A cysteine on an exposed strand sits at the center of this site on a YopX protein domain-containing protein from Bacteroidales. Lysines, a glutamate and an isoleucine share its strand, with aromatic side chains and acidic loops nearby. The binder is a nanobody, numbered sequentially along its chain rather than by an antibody scheme. All structures and binding effects here are computed predictions, not measurements.

Target sequence: MANPQEASVKDFDLKKEICFDSIIIKLYDVPTKCKCNRNIVGENEKGELIWQIRDVNPSLDSPFTDIVYVDHEKIIAHNWLGADYYINIRTGIMQIVNRDSRLW

Starting nanobody: QLQLVESGGGLVQAGGSLRLSCTASGRAFLMGWFRQGPGKEREFVASITWSGGRTYYADSVKGRFTISRDNAKNTLYLQMNSLKSEDTAVYYCAKITNLISTSSGTYYYYVDVWGKGTRVTVSS

Predicted starting complex, target first:
Amino acid sequence: MANPQEASVKDFDLKKEICFDSIIIKLYDVPTKCKCNRNIVGENEKGELIWQIRDVNPSLDSPFTDIVYVDHEKIIAHNWLGADYYINIRTGIMQIVNRDSRLW
Amino acid sequence: QLQLVESGGGLVQAGGSLRLSCTASGRAFLMGWFRQGPGKEREFVASITWSGGRTYYADSVKGRFTISRDNAKNTLYLQMNSLKSEDTAVYYCAKITNLISTSSGTYYYYVDVWGKGTRVTVSS
């Protein structure tokens, strides 16, 4: 039983990789003719999938465009539409960055 | 607390080979080699994960240098072949907290522990 989401993202070009504490986090570059909002995975050093990012807004074409290391627990991911998410390094669970702290 | 001691540096002619060793006092998941040439900033050379399932190399050494480790001996190695004068540097063993690899070939890194370094001089 193939997992087409895992195979689909691995067909894309690797854009960025963070190696940290037994986890390798990969950001794939999604071509403009493809829709994939799940373009971040976490793998072990043998390349086995541990987690893949959830598609939190499937009605939008908003792949992630960057990942940034924060600390031993989390990274920040930026999507194409400018939203930021904390991502737990070990589980891939997402939390939107609180926009209320930017009160203008 | 973790201590890293490099050895194996020396003077070698261009085109020659040299093998560096680094003995660690404990275990580290991600270890690597860095170097600092005369008048230059310290730069990434190579790194390796615990099982060796992943290795990373700077473009300038790819195909010439091989990183490896022997976890039973807590020892990290760098085999340097086809040495060039630009490889002249102090080489440092390091425990890397995280390594960021980009498609452009640029590496960003955070290092927890540095070794004291071993000098490699490549004569032309």

In the starting model, binder residues 99 to 103 in CDR3 pair backbone to backbone with target Lys15, Glu17 and Cys19. The binder's CDR2 region gathers around target Glu45 and reaches across to Glu17. Each variant is built on, and compared with, the best design so far, which I call the working design.

## Variant 1: positions 30 and 54

Leu30Phe enlarges a side chain resting on target Cys19. Arg54Gln neutralizes one that forms salt bridges with target Glu17 and Glu43 and lies against Ile24, near Lys26. This variant is predicted to be a far weaker binder than the starting design. It finds no reliable pose, so lost charge pairing and crowding at the cysteine are only plausible explanations.

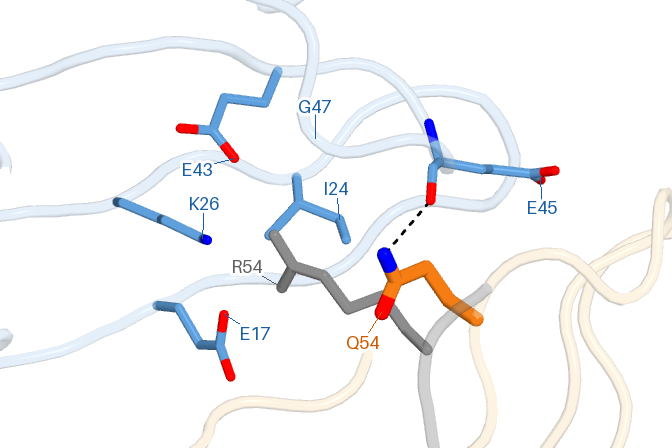
Arg54Gln near target Glu17, Ile24 and Glu43, with the old side chain gray, the new one orange and target residues blue. These views use one predicted model apiece and draw its polar contacts as dashes; some don't hold up in repeat predictions, and the text doesn't count them.

## Variant 2: positions 49 and 54

Thr49Lys replaces a hydrogen-bond partner of target Glu45, and Arg54Gln again removes the arginine bridging target Glu17 and Glu43. When the pair is modeled, the complex is greatly destabilized, and no dependable placement emerges. Net charge is unchanged, which suggests that the position and shape of the charged side chain matter.

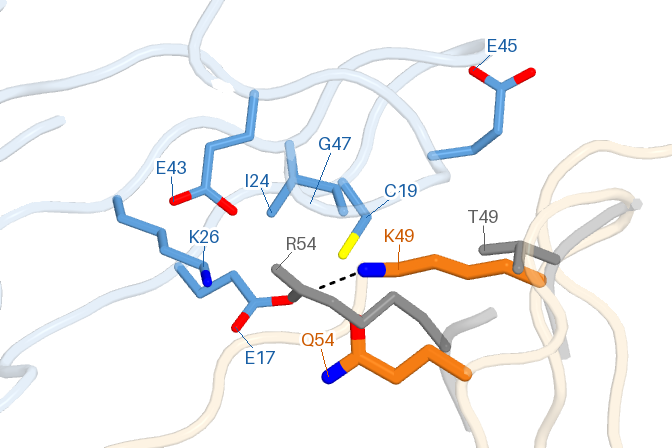
Arg54Gln and Thr49Lys with target Glu17, Glu43 and Glu45.

## Variant 3: positions 98 and 101

Asn98Phe changes a residue lying against target Phe20 and Tyr69, while Ser101Ala trims one whose backbone pairs with target Glu17. The variant is predicted to engage the target more strongly, and it becomes the working design. Phe98 meets the same aromatic pair, and Ala101 keeps the backbone bond. A phenyl ring probably suits that surface better than an amide, though either replacement could contribute.

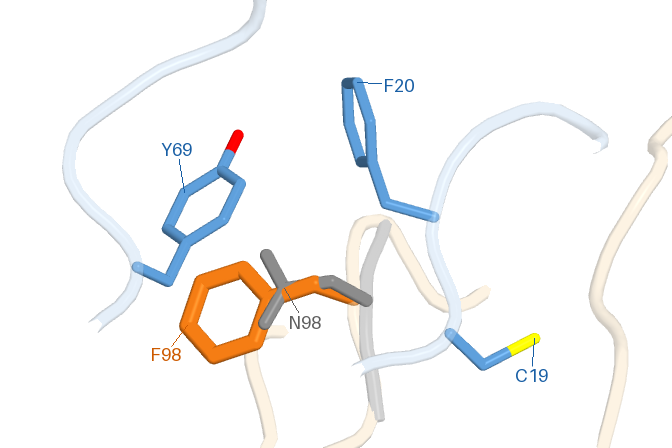
Asn98Phe beside target Phe20 and Tyr69.

## Variant 4: positions 30, 49, 51 and 99

Leu30Val and Leu99Val shorten residues that meet target Cys19, by packing and backbone pairing respectively. Thr49Lys and Ser51Arg replace hydroxyls bonded to target Glu45. This one is dropped, with much worse predicted binding. The pose shifts: Lys49 pairs with target Glu17, binder Arg54 loses that salt bridge, and Val99 gives up its backbone bond to lie against target Lys16 and Ile18. Arg51 only grazes target Glu45, which pairs with binder Arg27 instead. The added charges may favor a poorer alignment.

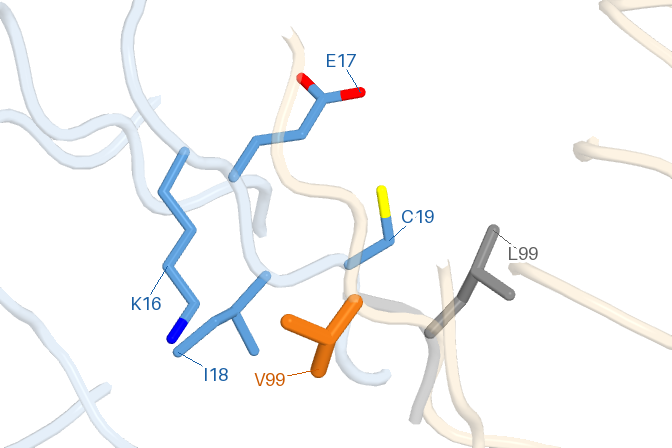
Leu99Val along target Lys16 to Cys19.

## Variant 5: positions 53, 97, 100 and 101

Gly53His and Ala101Asn alter residues whose backbones bond to target Glu45 and Glu17, respectively. Thr97Met changes a contact with target Phe20, and Ile100Arg one with target Lys16 and Ile18. The result is a far weaker predicted binder than the working design, with no trustworthy pose. An arginine beside the target lysine is a reasonable suspect, but nothing isolates it.

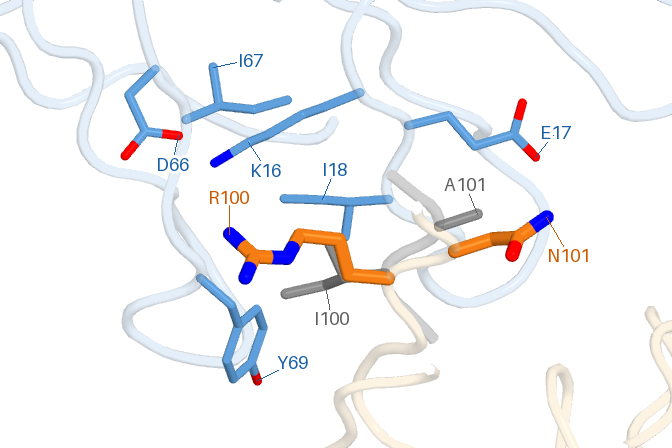
Ile100Arg and Ala101Asn near target Lys16, Glu17 and Ile18.

## Variant 6: positions 50, 53, 100 and 106

Trp50Gly removes a ring that only brushes target Glu45, and Gly53Ala adds a methyl where the backbone bonds to that glutamate. Ile100Val shortens the side chain on target Lys16 and Ile18, while Thr106Ser changes one with no lasting contact. In the model, the complex is stabilized, and all four carry forward.

Gly50 now makes a backbone hydrogen bond to target Glu45, Ala53 rests against that residue, and Val100 keeps its partners. Binder Phe29 leaves target Ser22 and Glu45, and binder Phe98 leaves target Phe20. Shedding the tryptophan may let CDR2 settle around the glutamate, but the gain belongs to the set.

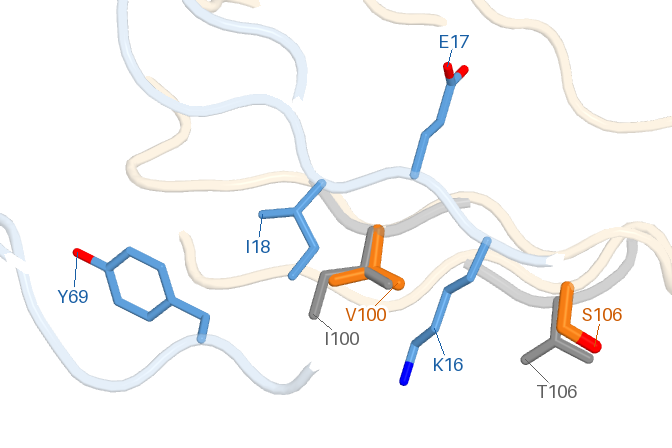
Ile100Val and Thr106Ser with target Lys16, Ile18 and Tyr69.

## Variant 7: positions 29, 51, 54 and 101

Phe29His changes a contact with target Asp21, and Ser51Lys removes a hydroxyl bonded to target Glu45. Arg54Asn and Ala101His alter the salt-bridge and backbone partners of target Glu17. The variant is computed to engage the target much less strongly. The backbone bonds at 51 and 101 survive, but His29 hardly reaches the aspartate and Asn54 retains only target Ile24. Losing side-chain bonds to both glutamates is the likely cost.

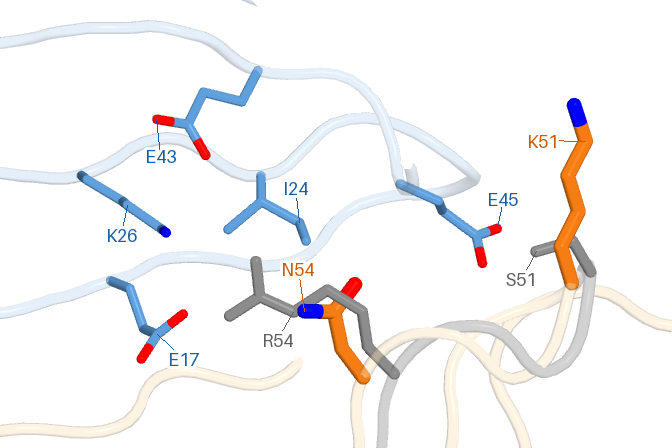
Arg54Asn and Ser51Lys with target Glu17, Ile24 and Glu45.

## Variant 8: positions 30, 51, 52 and 101

Leu30Val shortens the side chain on target Cys19. Ser51Asn and Gly52His replace a hydrogen-bond partner and a glancing neighbor of target Glu45, and Ala101Lys adds charge opposite target Glu17. The prediction says to discard it, as binding is far worse. Val30 moves to target Asp21, Asn51 hydrogen-bonds only through its backbone, and Lys101 gains no salt bridge. Binder Ser103 also loses a hydrogen bond to target Lys15. New packing elsewhere apparently cannot compensate.

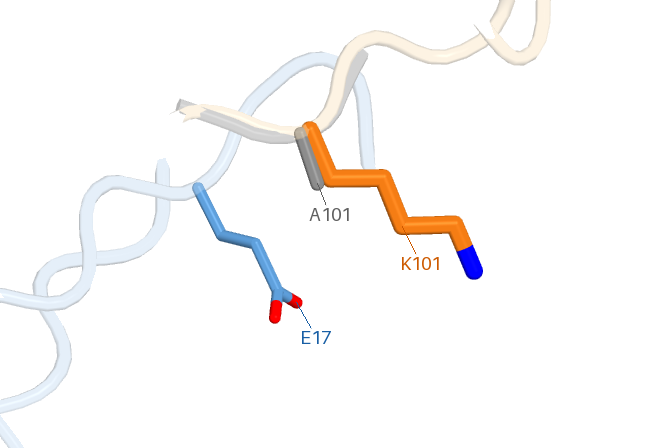
Ala101Lys opposite target Glu17.

## Variant 9: positions 97 and 100

Thr97Ser trims a residue now only skimming target Cys19, Phe20, Asp21 and Tyr69. Val100His replaces the side chain lying on target Lys16 and Ile18. This variant is expected to be a much weaker binder, and it cannot be placed with confidence. Valine favors strand geometry and offers a compact nonpolar surface, and histidine may serve less well in both respects.

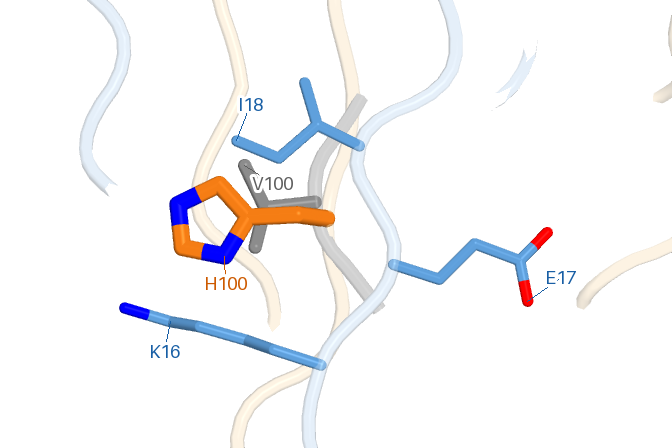
Val100His beside target Lys16, Glu17 and Ile18.

## Variant 10: positions 49 and 52

Thr49Arg replaces a hydroxyl bonded to target Glu45, and Gly52Tyr puts a ring where glycine scarcely meets that residue. Modeling them leaves the complex greatly destabilized, with no convincing pose. I suspect that there is too little room for this bulk, however attractive an arginine looks beside an acidic loop.

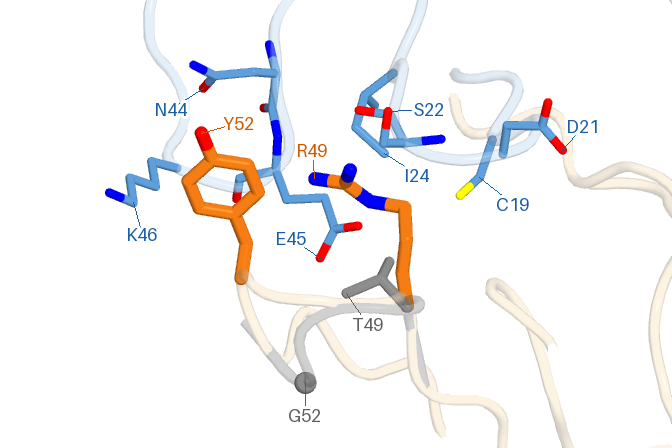
Thr49Arg and Gly52Tyr laid onto the earlier design's pose, near target Asp21, Ile24 and Glu45.

## Variant 11: positions 53 and 98

Ala53Gly and Phe98Asn restore the starting residues where alanine touches target Glu45 and phenylalanine touches target Tyr69. The variant is predicted to engage the target far less strongly. Yet Gly53 regains its backbone bond, and Asn98 touches both target Phe20 and Tyr69, so the contacts do not explain the loss. Burial of nonpolar surface or loop stiffness might.

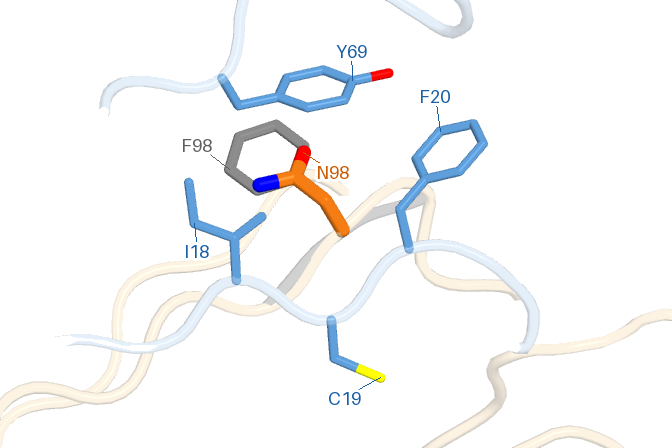
Phe98Asn beside target Phe20 and Tyr69.

## Variant 12: positions 29, 97 and 110

Phe29Gly removes a ring resting on target Asp21. Thr97Pro replaces a marginal contact around target Cys19 and Phe20, and Tyr110Gly removes a ring with no steady target partner. This one is a keeper, with better predicted binding, and becomes the working design.

The new residues hardly touch the target themselves. However, binder Leu30 and Thr49 now lie against target Asp21, with Leu30 adding a backbone hydrogen bond, while binder Gly50 and Ser51 lose their backbone bonds to target Glu45. Gly29 may let its neighbors approach the aspartate and Pro97 may stiffen CDR3, but their effects cannot be separated.

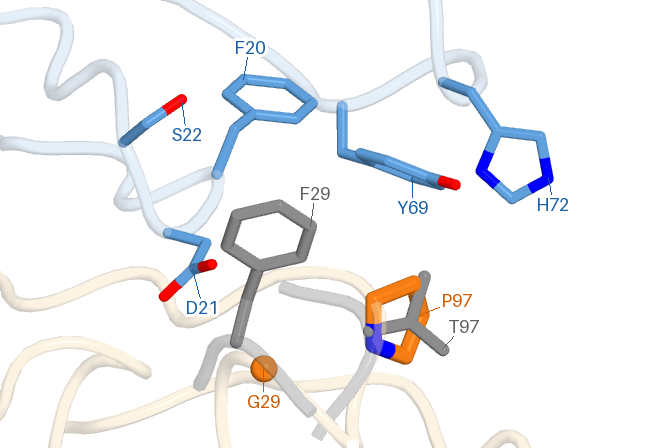
Thr97Pro and Phe29Gly near target Phe20, Asp21 and Ser22.

## Variant 13: positions 50, 54, 56 and 99

Gly50Met changes a residue whose backbone now bonds to target Asp21, and Leu99Ile one paired with target Cys19. Arg54Lys swaps the cation at target Glu17, while Tyr56Pro removes a ring that hydrogen-bonds to that glutamate and covers the cysteine. The variant is a far weaker binder in the model. Lys54 and Ile99 preserve their contacts, but Met50 loses the aspartate and Pro56 has no stable contact, making those two the likelier causes.

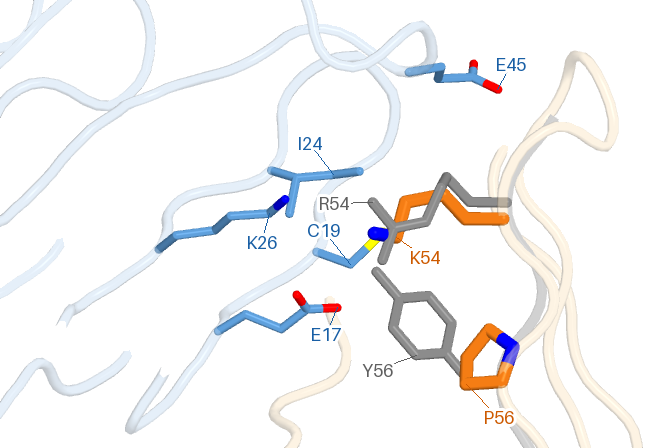
Arg54Lys and Tyr56Pro with target Glu17, Cys19 and Ile24.

## Variant 14: positions 51, 56 and 103

Ser51Tyr and Ser103Tyr enlarge serines hydrogen-bonded to target Glu45 and Lys15, respectively. Tyr56His shrinks the ring on target Glu17 and Cys19. When these are modeled, the complex is destabilized. His56 holds the glutamate but loses the cysteine, both tyrosines hydrogen-bond only through their backbones, and contacts with target Asp21 fall away. The small hydroxyls probably reach partners that tyrosine overshoots.

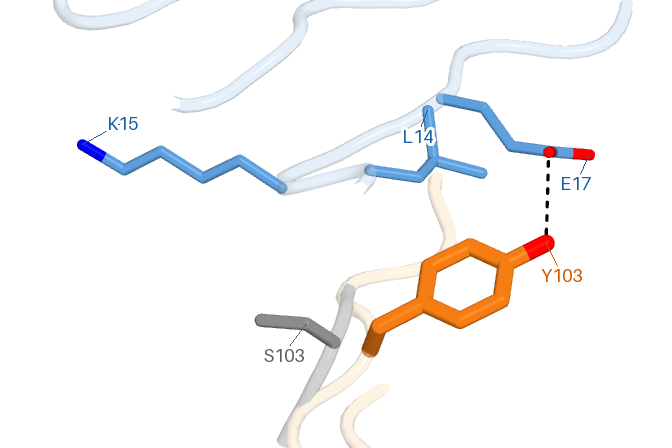
Ser103Tyr near target Leu14, Lys15 and Glu17.

## Variant 15: positions 28, 98, 99 and 106

Phe98Tyr adds a hydroxyl to the ring on target Tyr69, and Leu99Val shortens the residue paired with target Cys19. Ala28Thr and Ser106Tyr change residues without lasting contacts. The variant is expected to engage the target less strongly. Tyr98 reaches target Ile18 and Phe20 as well, and Val99 keeps its backbone bond, although binder Thr49 slips off target Asp21. The contacts give no clear explanation.

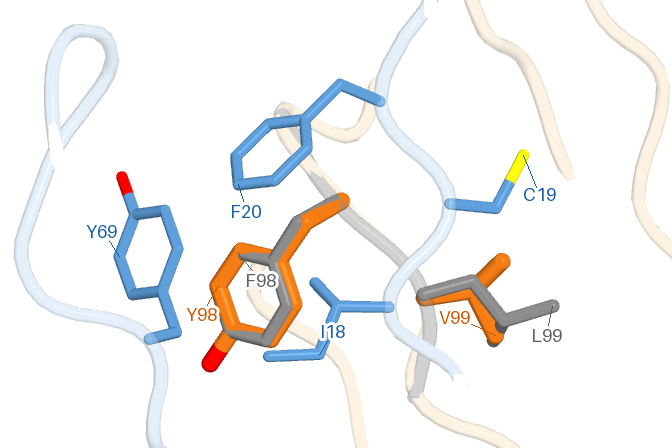
Phe98Tyr and Leu99Val with target Ile18, Cys19, Phe20 and Tyr69.

## Variant 16: positions 28 and 98

Ala28Thr again changes a residue off the interface, while Phe98Pro removes the ring against target Tyr69. This one is set aside, with far worse computed binding and no reliable pose. Proline is the likelier cause, since it gives up aromatic packing and constrains the backbone just before the paired strand.

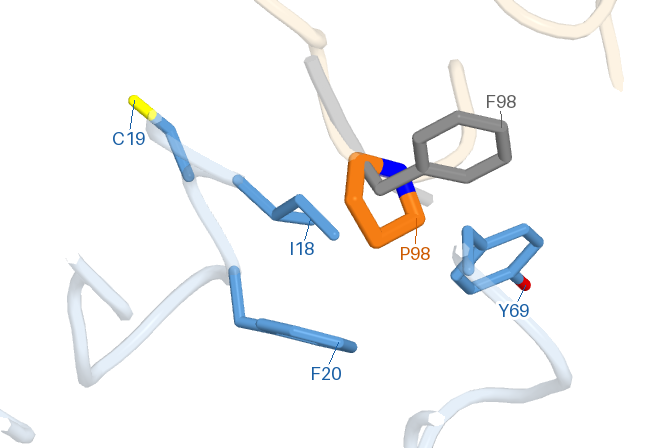
Phe98Pro beside target Phe20 and Tyr69.

## Variant 17: positions 98 and 99

Phe98Pro, at the contact with target Tyr69, now accompanies Leu99Val, at the backbone bond to target Cys19. The variant is predicted to be a far weaker binder, again without a credible placement. A similar loss with a different companion strengthens the case against proline here.

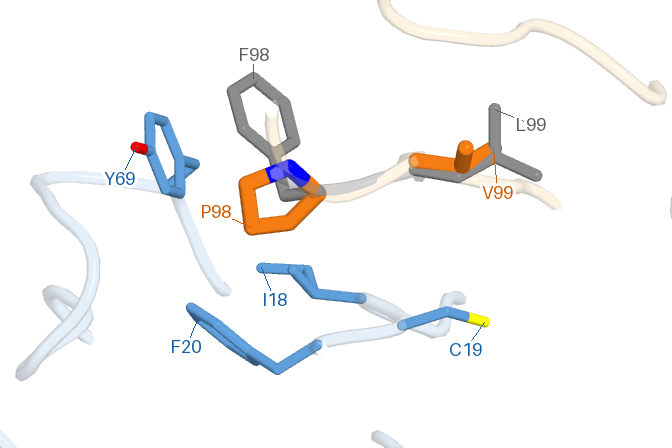
Phe98Pro and Leu99Val near target Cys19, Phe20 and Tyr69.

## Variant 18: positions 98 and 101

Phe98Val puts a smaller hydrophobe in place of the ring on target Tyr69, and Ala101Ser restores the serine opposite target Glu17. The modeled complex is greatly destabilized. Val98 touches target Phe20 and Tyr69, and Ser101 keeps the backbone pairing, but binder Ser103 loses its side-chain bond to target Lys15. Being nonpolar may not suffice at 98, though the change at 101 could share the blame.

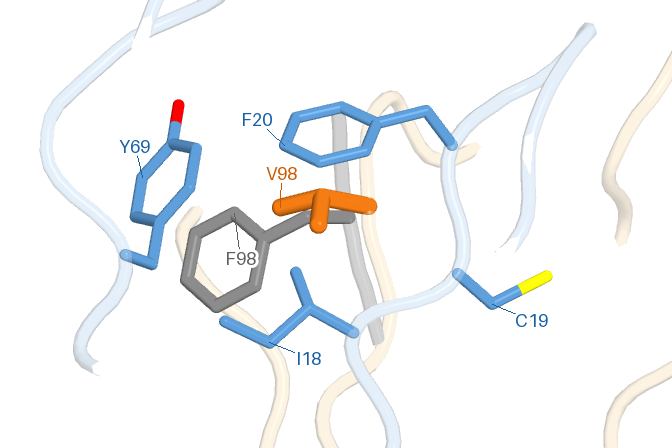
Phe98Val beside target Ile18, Phe20 and Tyr69.

## What this target wants

The best design is variant 12, predicted to bind far better than the start. It carries Phe29Gly, Trp50Gly, Gly53Ala, Thr97Pro, Asn98Phe, Ile100Val, Ser101Ala, Thr106Ser and Tyr110Gly.

Final nanobody: QLQLVESGGGLVQAGGSLRLSCTASGRAGLMGWFRQGPGKEREFVASITGSGARTYYADSVKGRFTISRDNAKNTLYLQMNSLKSEDTAVYYCAKIPFLVATSSGSYYYGVDVWGKGTRVTVSS

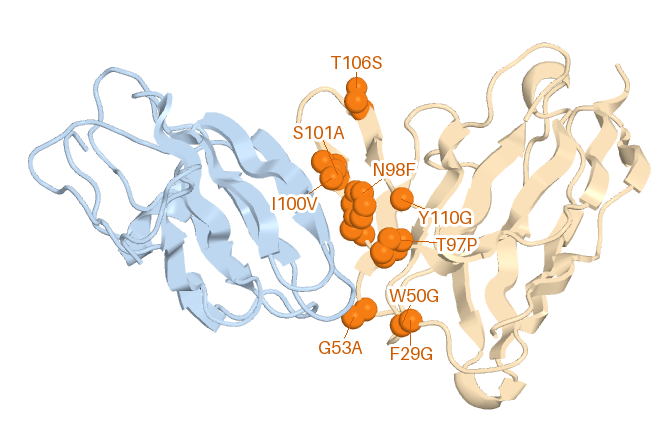
The final complex, with the target pale blue, the binder pale orange and side chains that differ from the start as orange spheres.

The predictions favor a CDR3 strand in which Leu99, Ala101 and Ser103 pair with the backbone of target Cys19, Glu17 and Lys15. Along it, they prefer phenylalanine at 98 against target Tyr69, a compact aliphatic residue at 100 over target Lys16 and Ile18, and a small hydroxyl at 103.

Beside that strand, the favored binder covers target Cys19 with Leu30 and Tyr56, and holds target Glu17 with the same tyrosine and a positive charge at 54. Target Glu45 is best met by the short hydroxyls of binder Thr49 and Ser51. Small residues at binder positions 29, 50, 52 and 53 appear to let the loops close on target Asp21 and Glu45.

The predictions disfavor variants with long cations at 49 or 51, a neutral residue at 54, proline at 56 or 98, or bulky polar residues at 100 or 101. Because replacements always come in groups here, each of these preferences is an inference. Together they suggest that close fit around the target's acidic residues is worth more than added positive charge.